Interviewer: How does a small protein grip a surface where greasy patches sit among charged side chains and exposed backbone? The target is a SprT domain-containing protein from Oscillospiraceae, possibly a single domain of it.

Target sequence: MKYDYNALMKEIYEEVRALDIPVSGNIEPEVQINTRAKKRYGRCMRLHGEKYEYRIEVSAYLEDKDENCVRSVLAHELLHTCPRCMNHKLLWKTYAGKMNNAYSYCITATTKEALVEYEEKPVKYMLQCTKCKRQFPRMKLTAVVQHPERYHCGCGGKIIRLF

Starting minibinder: NSKSKAKDIEEPDQEEVEEVAKFLKRQGFLKLSAKEIIEFYKQNGLTELAIMRIMKVVKKMREEENQ

Computed backbone of the complex, before any changes:
């Protein structure tokens, strides 16, 4: 089975814009195929010093998935191009929820049949919730890294610093 | 006075909360009950603390519309 990822992305872009979700207007037009990606179906990369601001990449293994899965992976990565959405926090989740409700996508921060996300940023510090085991990468020695006892996970668990 | 209560490690900053509230207003969410908005966010994996922050802004926006 062969998907035209560029055509699908164009359709999804129009759907996202119809909901007034502020995806970037400066995305590399050709979706890239990664033949080596085993652990993730898609990735959104912020480009620095280049013609385009973002590049969207999908795993070659996505060819084996049904169209709803493919669309949900592309939509997930497209949402990362919104301001302050290179994460899965409040704003990203709000946009994902609206897309799911309006168009029956299955956009999630975790994969079941839809999505694996890979973060490329160098991680200097890692925090973890002792209850739910979620991890919170950090690049700077900020207050949460220095004093994790002052914070709690959204699940209510305690935060510890791994490194 | 630095009164320390543990903060949600994923607590959104004020700019993010304001952007969410503006988006919800454009989507017609201010016409929904608080229960309906909370359910939408729970289905999408948000914490109760994050939801309470959003609802505080939503309440303020509702009050401004009644003027």
């Amino acid at each position: 089975m062969k998907y035209d990822y560029n055509a699908l992305m164009k359709e999804i872009y129009e759907e996202v814009r119809a909901l007034d979700i502020p995806v970037s207007g400066n995305i590399e037009p050709e979706v890239q195929i990664n033949t080596r990606a085993k652990k993730r179906y898609g990735r959104c990369m912020r480009l620095h010093g280049e013609k385009y601001e973002y590049r969207i990449e999908v795993s070659a293994y996505l060819e084996d998935k049904d169209e709803n899965c493919v669309r949900s992976v592309l939509a997930h990565e497209l949402l990362h191009t919104c301001p302050r959405c290179m994460n899965h926090k409040l704003l990203w989740k709000t946009y994902a929820g609206k897309m799911n409700n309006a168009y029956s996508y299955c956009i999630t921060a975790t994969t079941k049949e839809a999505l694996v996300e890979y973060e490329e940023k160098p991680v200097k510090y890692m925090l973890q919730c002792t209850k739910c085991k979620r991890q919170f990468p950090r690049m700077k020695l900020t207050a949460v890294v220095q004093h994790p006892e002052r914070y709690h996970c959204g699940c209510g668990g305690k935060i510890i610093r791994l490194f | 006075n630095s009164k320390s209560k543990a903060k949600d490690i994923e607590e959104p900053d004020q700019e993010e909360v304001e952007e969410v509230a503006k988006f919800l207003k454009r989507q017609g969410f201010l016409k929904l009950s608080a229960k309906e908005i909370i359910e939408f966010y729970k289905q999408n994996g948000l914490t109760e603390l994050a939801i309470m922050r959003i609802m505080k802004v939503v309440k303020k926006m509702r009050e401004e519309e009644n003027q």

Designer: It has to cover the greasy parts while leaving polar groups a partner or access to water. This binder lays its N-terminal loop along the target's His152, and sets its first two helices against the target helix running through Leu90 and Lys98. Every structure and outcome here is a computed prediction, with no laboratory measurement behind it. Each variant is compared with the parent, meaning the best design so far.

Interviewer: What happens when the binder takes Asp13Glu, Tyr41Phe and Arg62Lys?

Designer: They are predicted to boost binding greatly, and this becomes the parent. Positions 13 and 62 make no steady target contact before or after. In helix 2, Phe41 still rests on the target's Thr94 but lacks the tyrosine's hydrogen bond to it. A plain ring may suit that spot, though the gain can't be assigned to one swap.

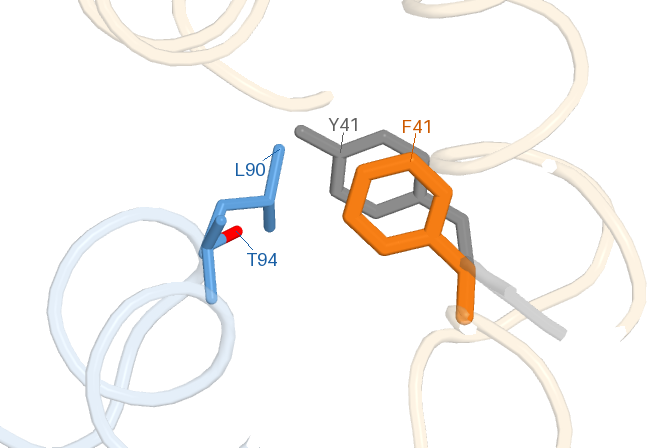
Tyr41Phe beside target Leu90 and Thr94, with the old side chain gray, the new one orange and target residues blue. Dashes in these pictures mark polar contacts in a single prediction; the discussion ignores those that don't recur across predictions.

Interviewer: And Gln27Asn, in helix 1?

Designer: Predicted binding is essentially unchanged, so the parent stays. The shorter amide keeps the hydrogen bond to the backbone of target Leu19 and still lies against Lys98. It loses its hydrogen bond to that lysine, which seems dispensable.

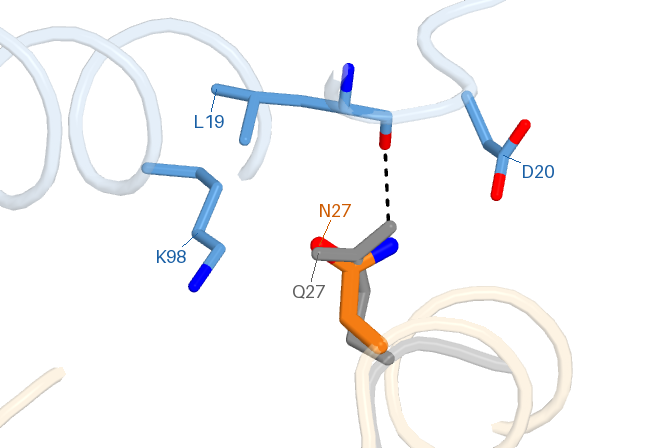
Gln27Asn with target Leu19, Asp20 and Lys98.

Interviewer: What about Phe23Lys, on the same helix?

Designer: The calculation strongly disfavors it. The parent's ring nestles among target Ile21, Thr94, Tyr95 and Lys98, whereas the variant has no reliable placement. I infer that a flexible, charged chain is a poor substitute for a broad nonpolar face.

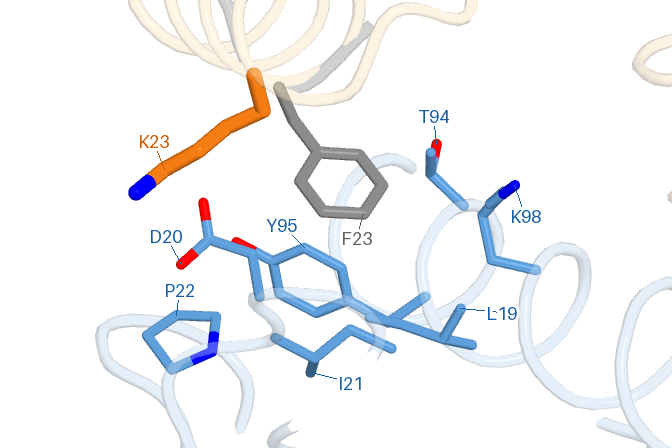
Phe23Lys overlaid on the parent's pose, near target Ile21, Thr94, Tyr95 and Lys98.

Interviewer: How do Lys7Glu, Phe23Leu and Phe40Ala fare together?

Designer: Predicted binding is sharply reduced, and the pose becomes uncertain. The parent's Lys7 pairs its backbone with target Arg150 and His152, while Phe40, in helix 2, covers target Gly97 and Lys98. Shrinking both phenylalanines plausibly removes too much packing surface, but the charge reversal could also contribute.

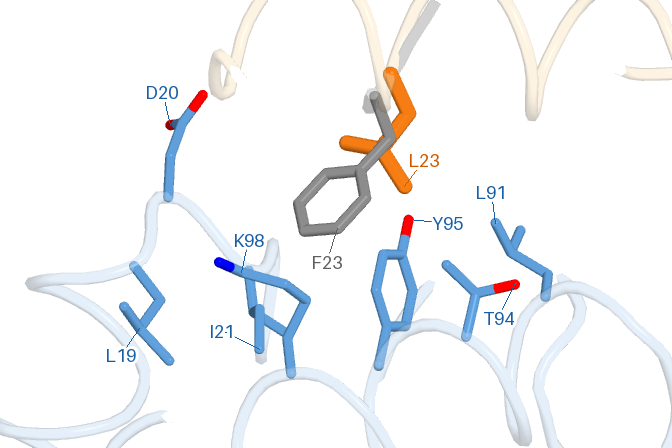
Phe23Leu overlaid on the parent's pose, near target Ile21, Thr94, Tyr95 and Lys98.

Interviewer: Suppose the swaps are Lys7His, Gln27Ile and Asn44Val.

Designer: They leave predicted binding about level, and none is kept. His7 preserves the backbone pairing, which needs no particular side chain. Ile27 touches target Lys98 but gives up the amide's hydrogen bonds, and position 44 shifts from target Gly97 to Lys93. Elsewhere, new salt bridges to target Arg84 may offset lost backbone hydrogen bonds.

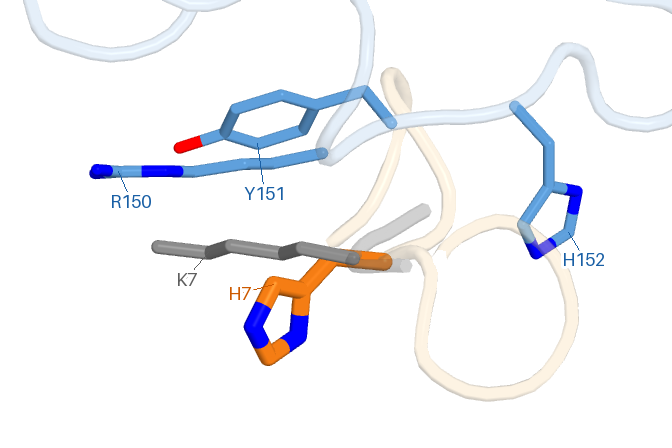
Lys7His alongside target Arg150, Tyr151 and His152.

Interviewer: What does Val20Gln do?

Designer: It is predicted to impair binding severely. Val20, in helix 1, fits against target Leu90, Leu91 and Thr94, and with glutamine no convincing complex emerges. A longer, polar side chain probably sheds water there without finding hydrogen-bond partners.

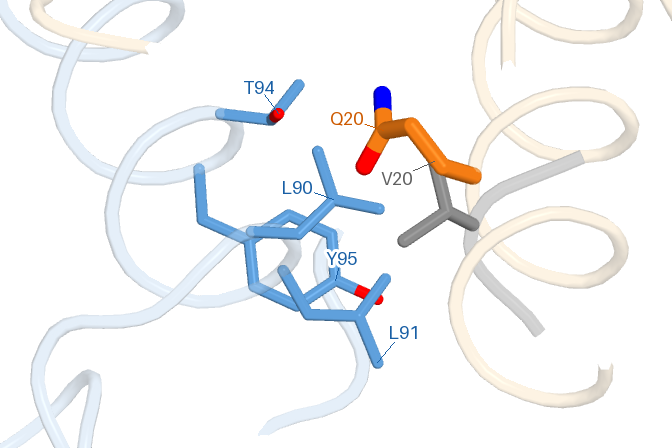
Val20Gln near target Leu90, Leu91, Thr94 and Tyr95.

Interviewer: And Val20Ile combined with Phe23Glu and Phe41Leu?

Designer: That set is heavily disfavored by the calculation, with no dependable pose. All three positions touch target Thr94 in the parent. Burying a carboxylate in place of Phe23 is my main suspect, given the lysine result, but neither isoleucine nor leucine can be judged separately.

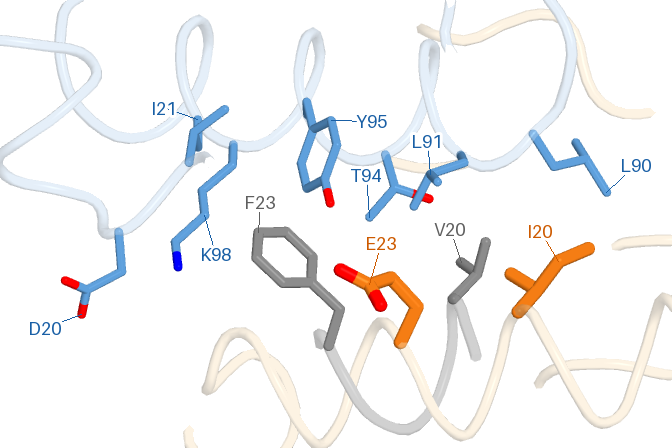
Phe23Glu and Val20Ile near target Ile21, Leu90, Leu91, Thr94 and Tyr95.

Interviewer: What of Phe29Met, in the loop after helix 1?

Designer: This swap is predicted to improve binding, and it is carried forward. Both residues lean on target Lys98, though flexible methionine may fit the lysine's hydrocarbon stem more easily. The binder's Glu15 also regains a salt bridge to target Arg84, and Phe40 reaches target Asn101, so the benefit could be indirect.

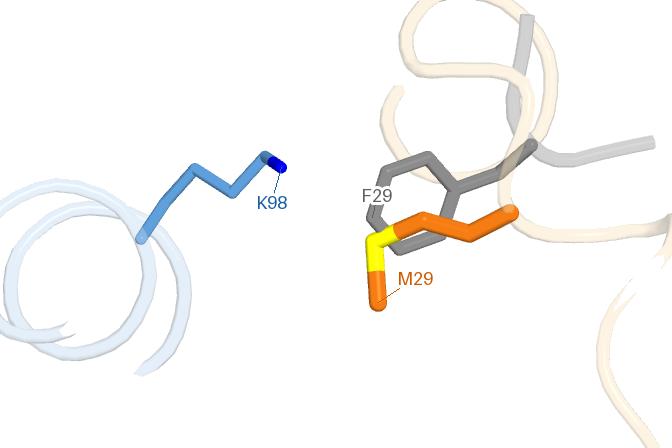
Phe29Met against target Lys98.

Interviewer: Does Asn1Glu matter?

Designer: Predicted binding holds steady, and the parent is retained. Neither residue makes lasting contact from the tip of the chain, so the added charge presumably just faces water.

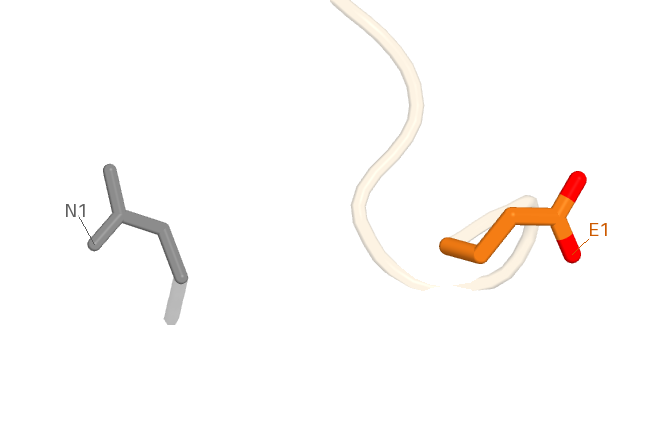
Asn1Glu with the old binder overlaid on the new pose and no target residue close enough to draw.

Interviewer: Take Glu15Tyr, Phe40Trp and Ile54Arg.

Designer: Together they are predicted to diminish binding drastically, leaving the docking unresolved. Tyrosine can't reproduce Glu15's salt bridge, and tryptophan may crowd the surface at target Gly97. Arginine puts charge where Ile54, in helix 3, meets target Leu90. Any of these could be responsible.

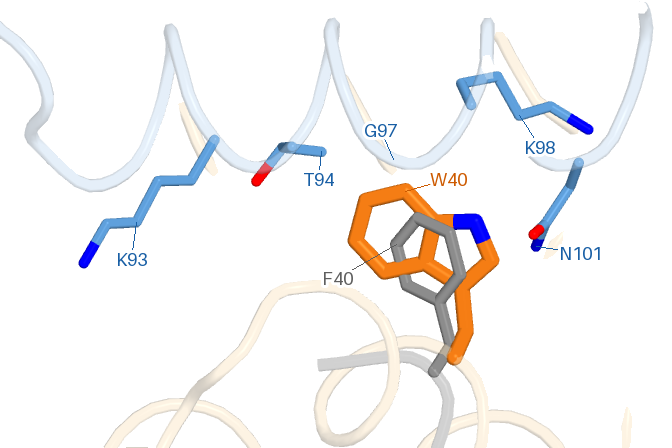
Phe40Trp overlaid on the parent's pose, near target Gly97, Lys98 and Asn101.

Interviewer: How about Glu15Ala, Glu19Met and Gln27Asn, all in helix 1?

Designer: Predicted binding is improved, giving a new parent. Ala15 hardly reaches target Arg84, but the binder's Glu16 takes over the salt bridge while giving up hydrogen bonds to the target backbone. Met19 spans target Arg84 and Leu91, where glutamate touched only the leucine. Asn27 keeps glutamine's contacts and was neutral alone earlier, so I suspect the rearrangement around the arginine.

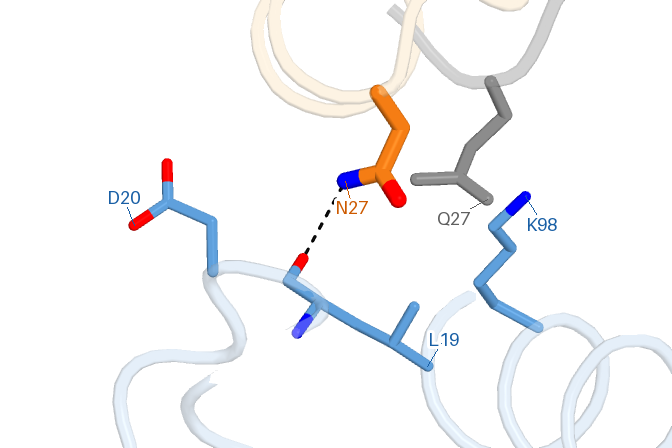
Gln27Asn in this variant, with target Leu19, Asp20 and Lys98.

Interviewer: What follows from Ala6Glu, in the N-terminal loop?

Designer: The calculation is roughly indifferent, so alanine stays. Position 6 loses touch with target Tyr151, and neighboring Lys7 lets go too, including its backbone pairing. That outer stretch of loop apparently contributes little.

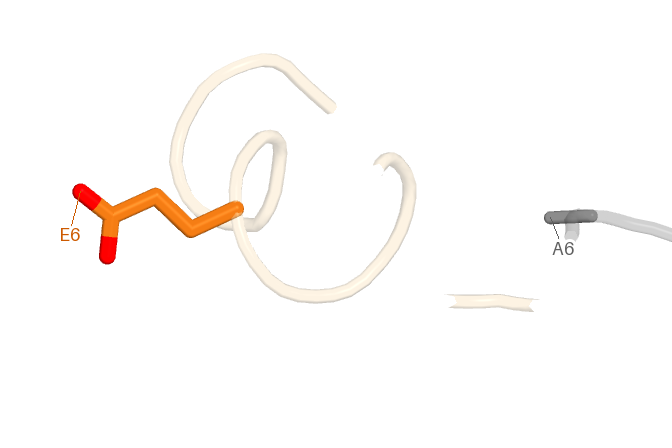
Ala6Glu with the old binder overlaid on the new pose and no target residue near enough to show.

Interviewer: And Glu10Arg with Ala15Gly and Leu46Arg?

Designer: Predicted binding is greatly reduced, and no trustworthy pose remains. The parent's Glu10 pairs with target Arg134, while Leu46, in the loop after helix 2, lies on target Leu90 and Lys93. Both new arginines would therefore face positive charge, and glycine may loosen helix 1. Their effects can't be separated.

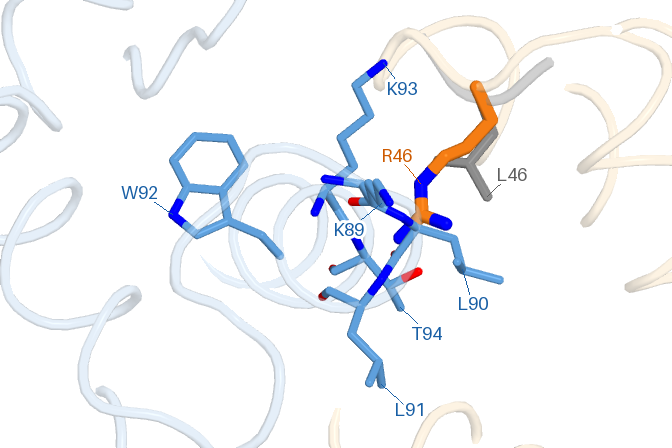
Leu46Arg overlaid on the parent's pose, near target Leu90 and Lys93.

Interviewer: What is the result of Arg26Met?

Designer: It leaves predicted binding much the same and isn't adopted. Arg26, in helix 1, makes a salt bridge with target Asp20 and a hydrogen bond to its backbone. Methionine merely rests against that residue, as Phe23 now does too. The ion pair may be worth little because water competes for both charges.

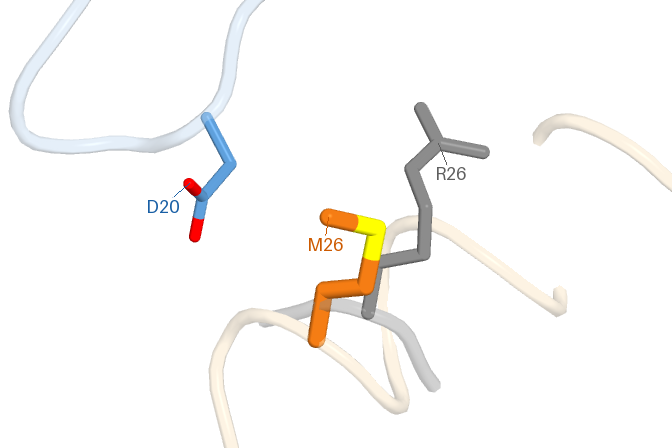
Arg26Met beside target Asp20.

Interviewer: Consider Asp8Glu, Met19Ala and Leu46Met.

Designer: These are predicted to impair binding substantially, although a pose is still defined. Glu8 adds a backbone hydrogen bond to target His152 and touches Gly154, and Met46 keeps leucine's partners. The binder's loop trades its salt bridge to target Arg134 for one to Arg138. Ala19 no longer reaches target Arg84, and Glu16 loses it too, which may explain part of the drop.

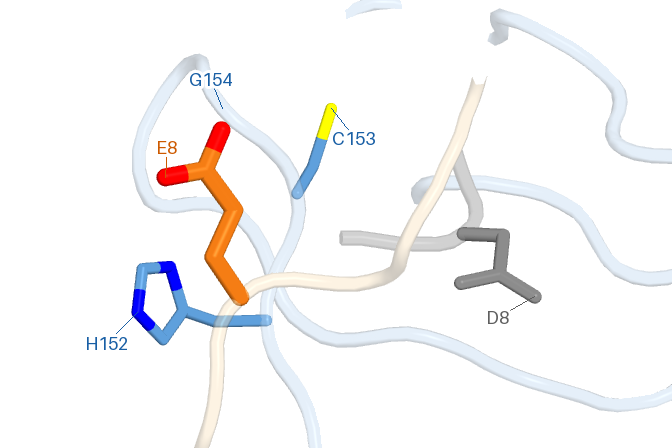
Asp8Glu with the old binder overlaid on the new pose, near target His152, Cys153 and Gly154.

Interviewer: What about Glu16Tyr, Asn27His and Asn44Tyr?

Designer: The calculation disfavors them by a wide margin and can't place the binder with confidence. Tyr16 has no charge to offer target Arg84. Rings also replace small amides at position 27, by target Leu19, and position 44, over target Gly97. Lost charge pairing and crowding are both plausible causes.

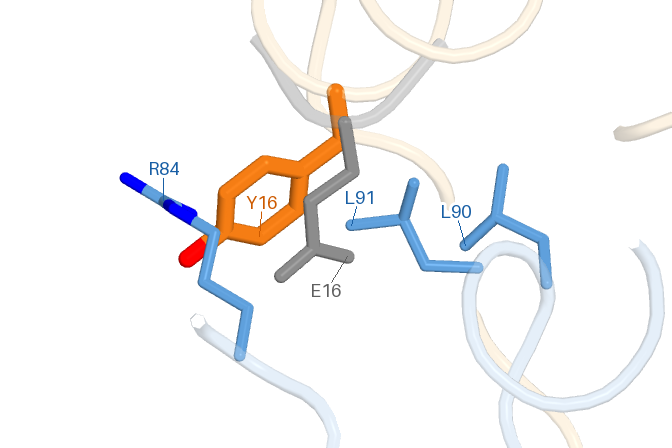
Glu16Tyr overlaid on the parent's pose, near target Arg84, Leu90 and Leu91.

Interviewer: And Met19Ala by itself?

Designer: It is predicted to diminish binding, though less than the earlier trio containing it. Alanine still touches target Leu91 but not Arg84, and the binder's Glu16 loses contact with both. This suggests that methionine supplies packing of its own and helps hold the arginine where Glu16 can pair with it.

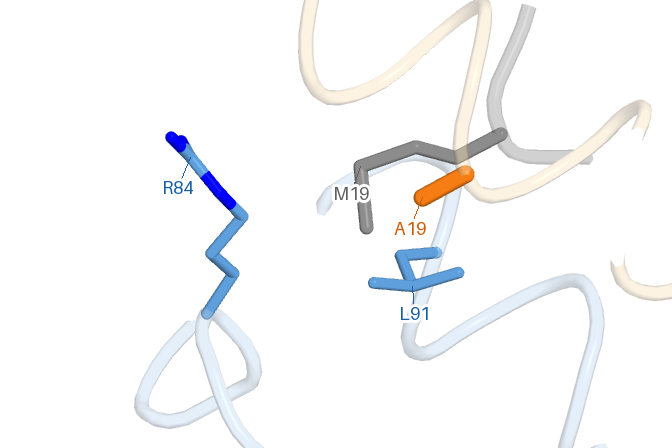
Met19Ala with target Arg84 and Leu91.

Interviewer: Which design comes out best overall?

Designer: The one carrying Asp13Glu, Glu15Ala, Glu19Met, Gln27Asn, Phe29Met, Tyr41Phe and Arg62Lys. Its predicted binding is greatly improved over the start, and its interface is modelled with confidence.

Final sequence: NSKSKAKDIEEPEQAEVEMVAKFLKRNGMLKLSAKEIIEFFKQNGLTELAIMRIMKVVKKMKEEENQ

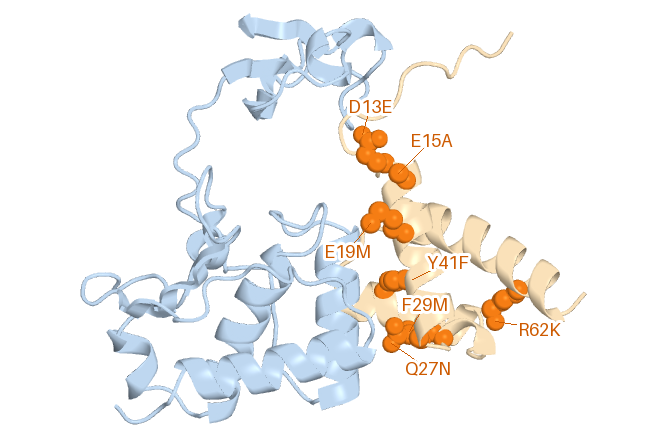
The final complex, with the target pale blue, the binder pale orange and side chains that differ from the start as orange spheres.

Interviewer: So what does this target want from a binder?

Designer: The predictions favor a nonpolar face over the target helix from Leu90 to Lys98. On the binder, that means compact Val20 and aromatic Phe23, with Met29 against the target lysine. Phe40, Phe41, Leu46 and Ile54 complete that face, though they were only changed in groups. Near target Arg84, the calculation prefers long, nonpolar Met19 beside acidic Glu16. In the modelled loop, Ile9 tucks among target Phe136, Val144 and Ile159 and pairs its backbone with His152, but no variant tests it.

Binder positions 1, 6, 26 and 27 look tolerant, and several peripheral polar bonds seem expendable. The predictions argue against charge at 23, a long polar side chain at 20 and trimming 19 to alanine. More tentatively, they disfavor arginines facing the target's positive charges and larger rings over its Gly97.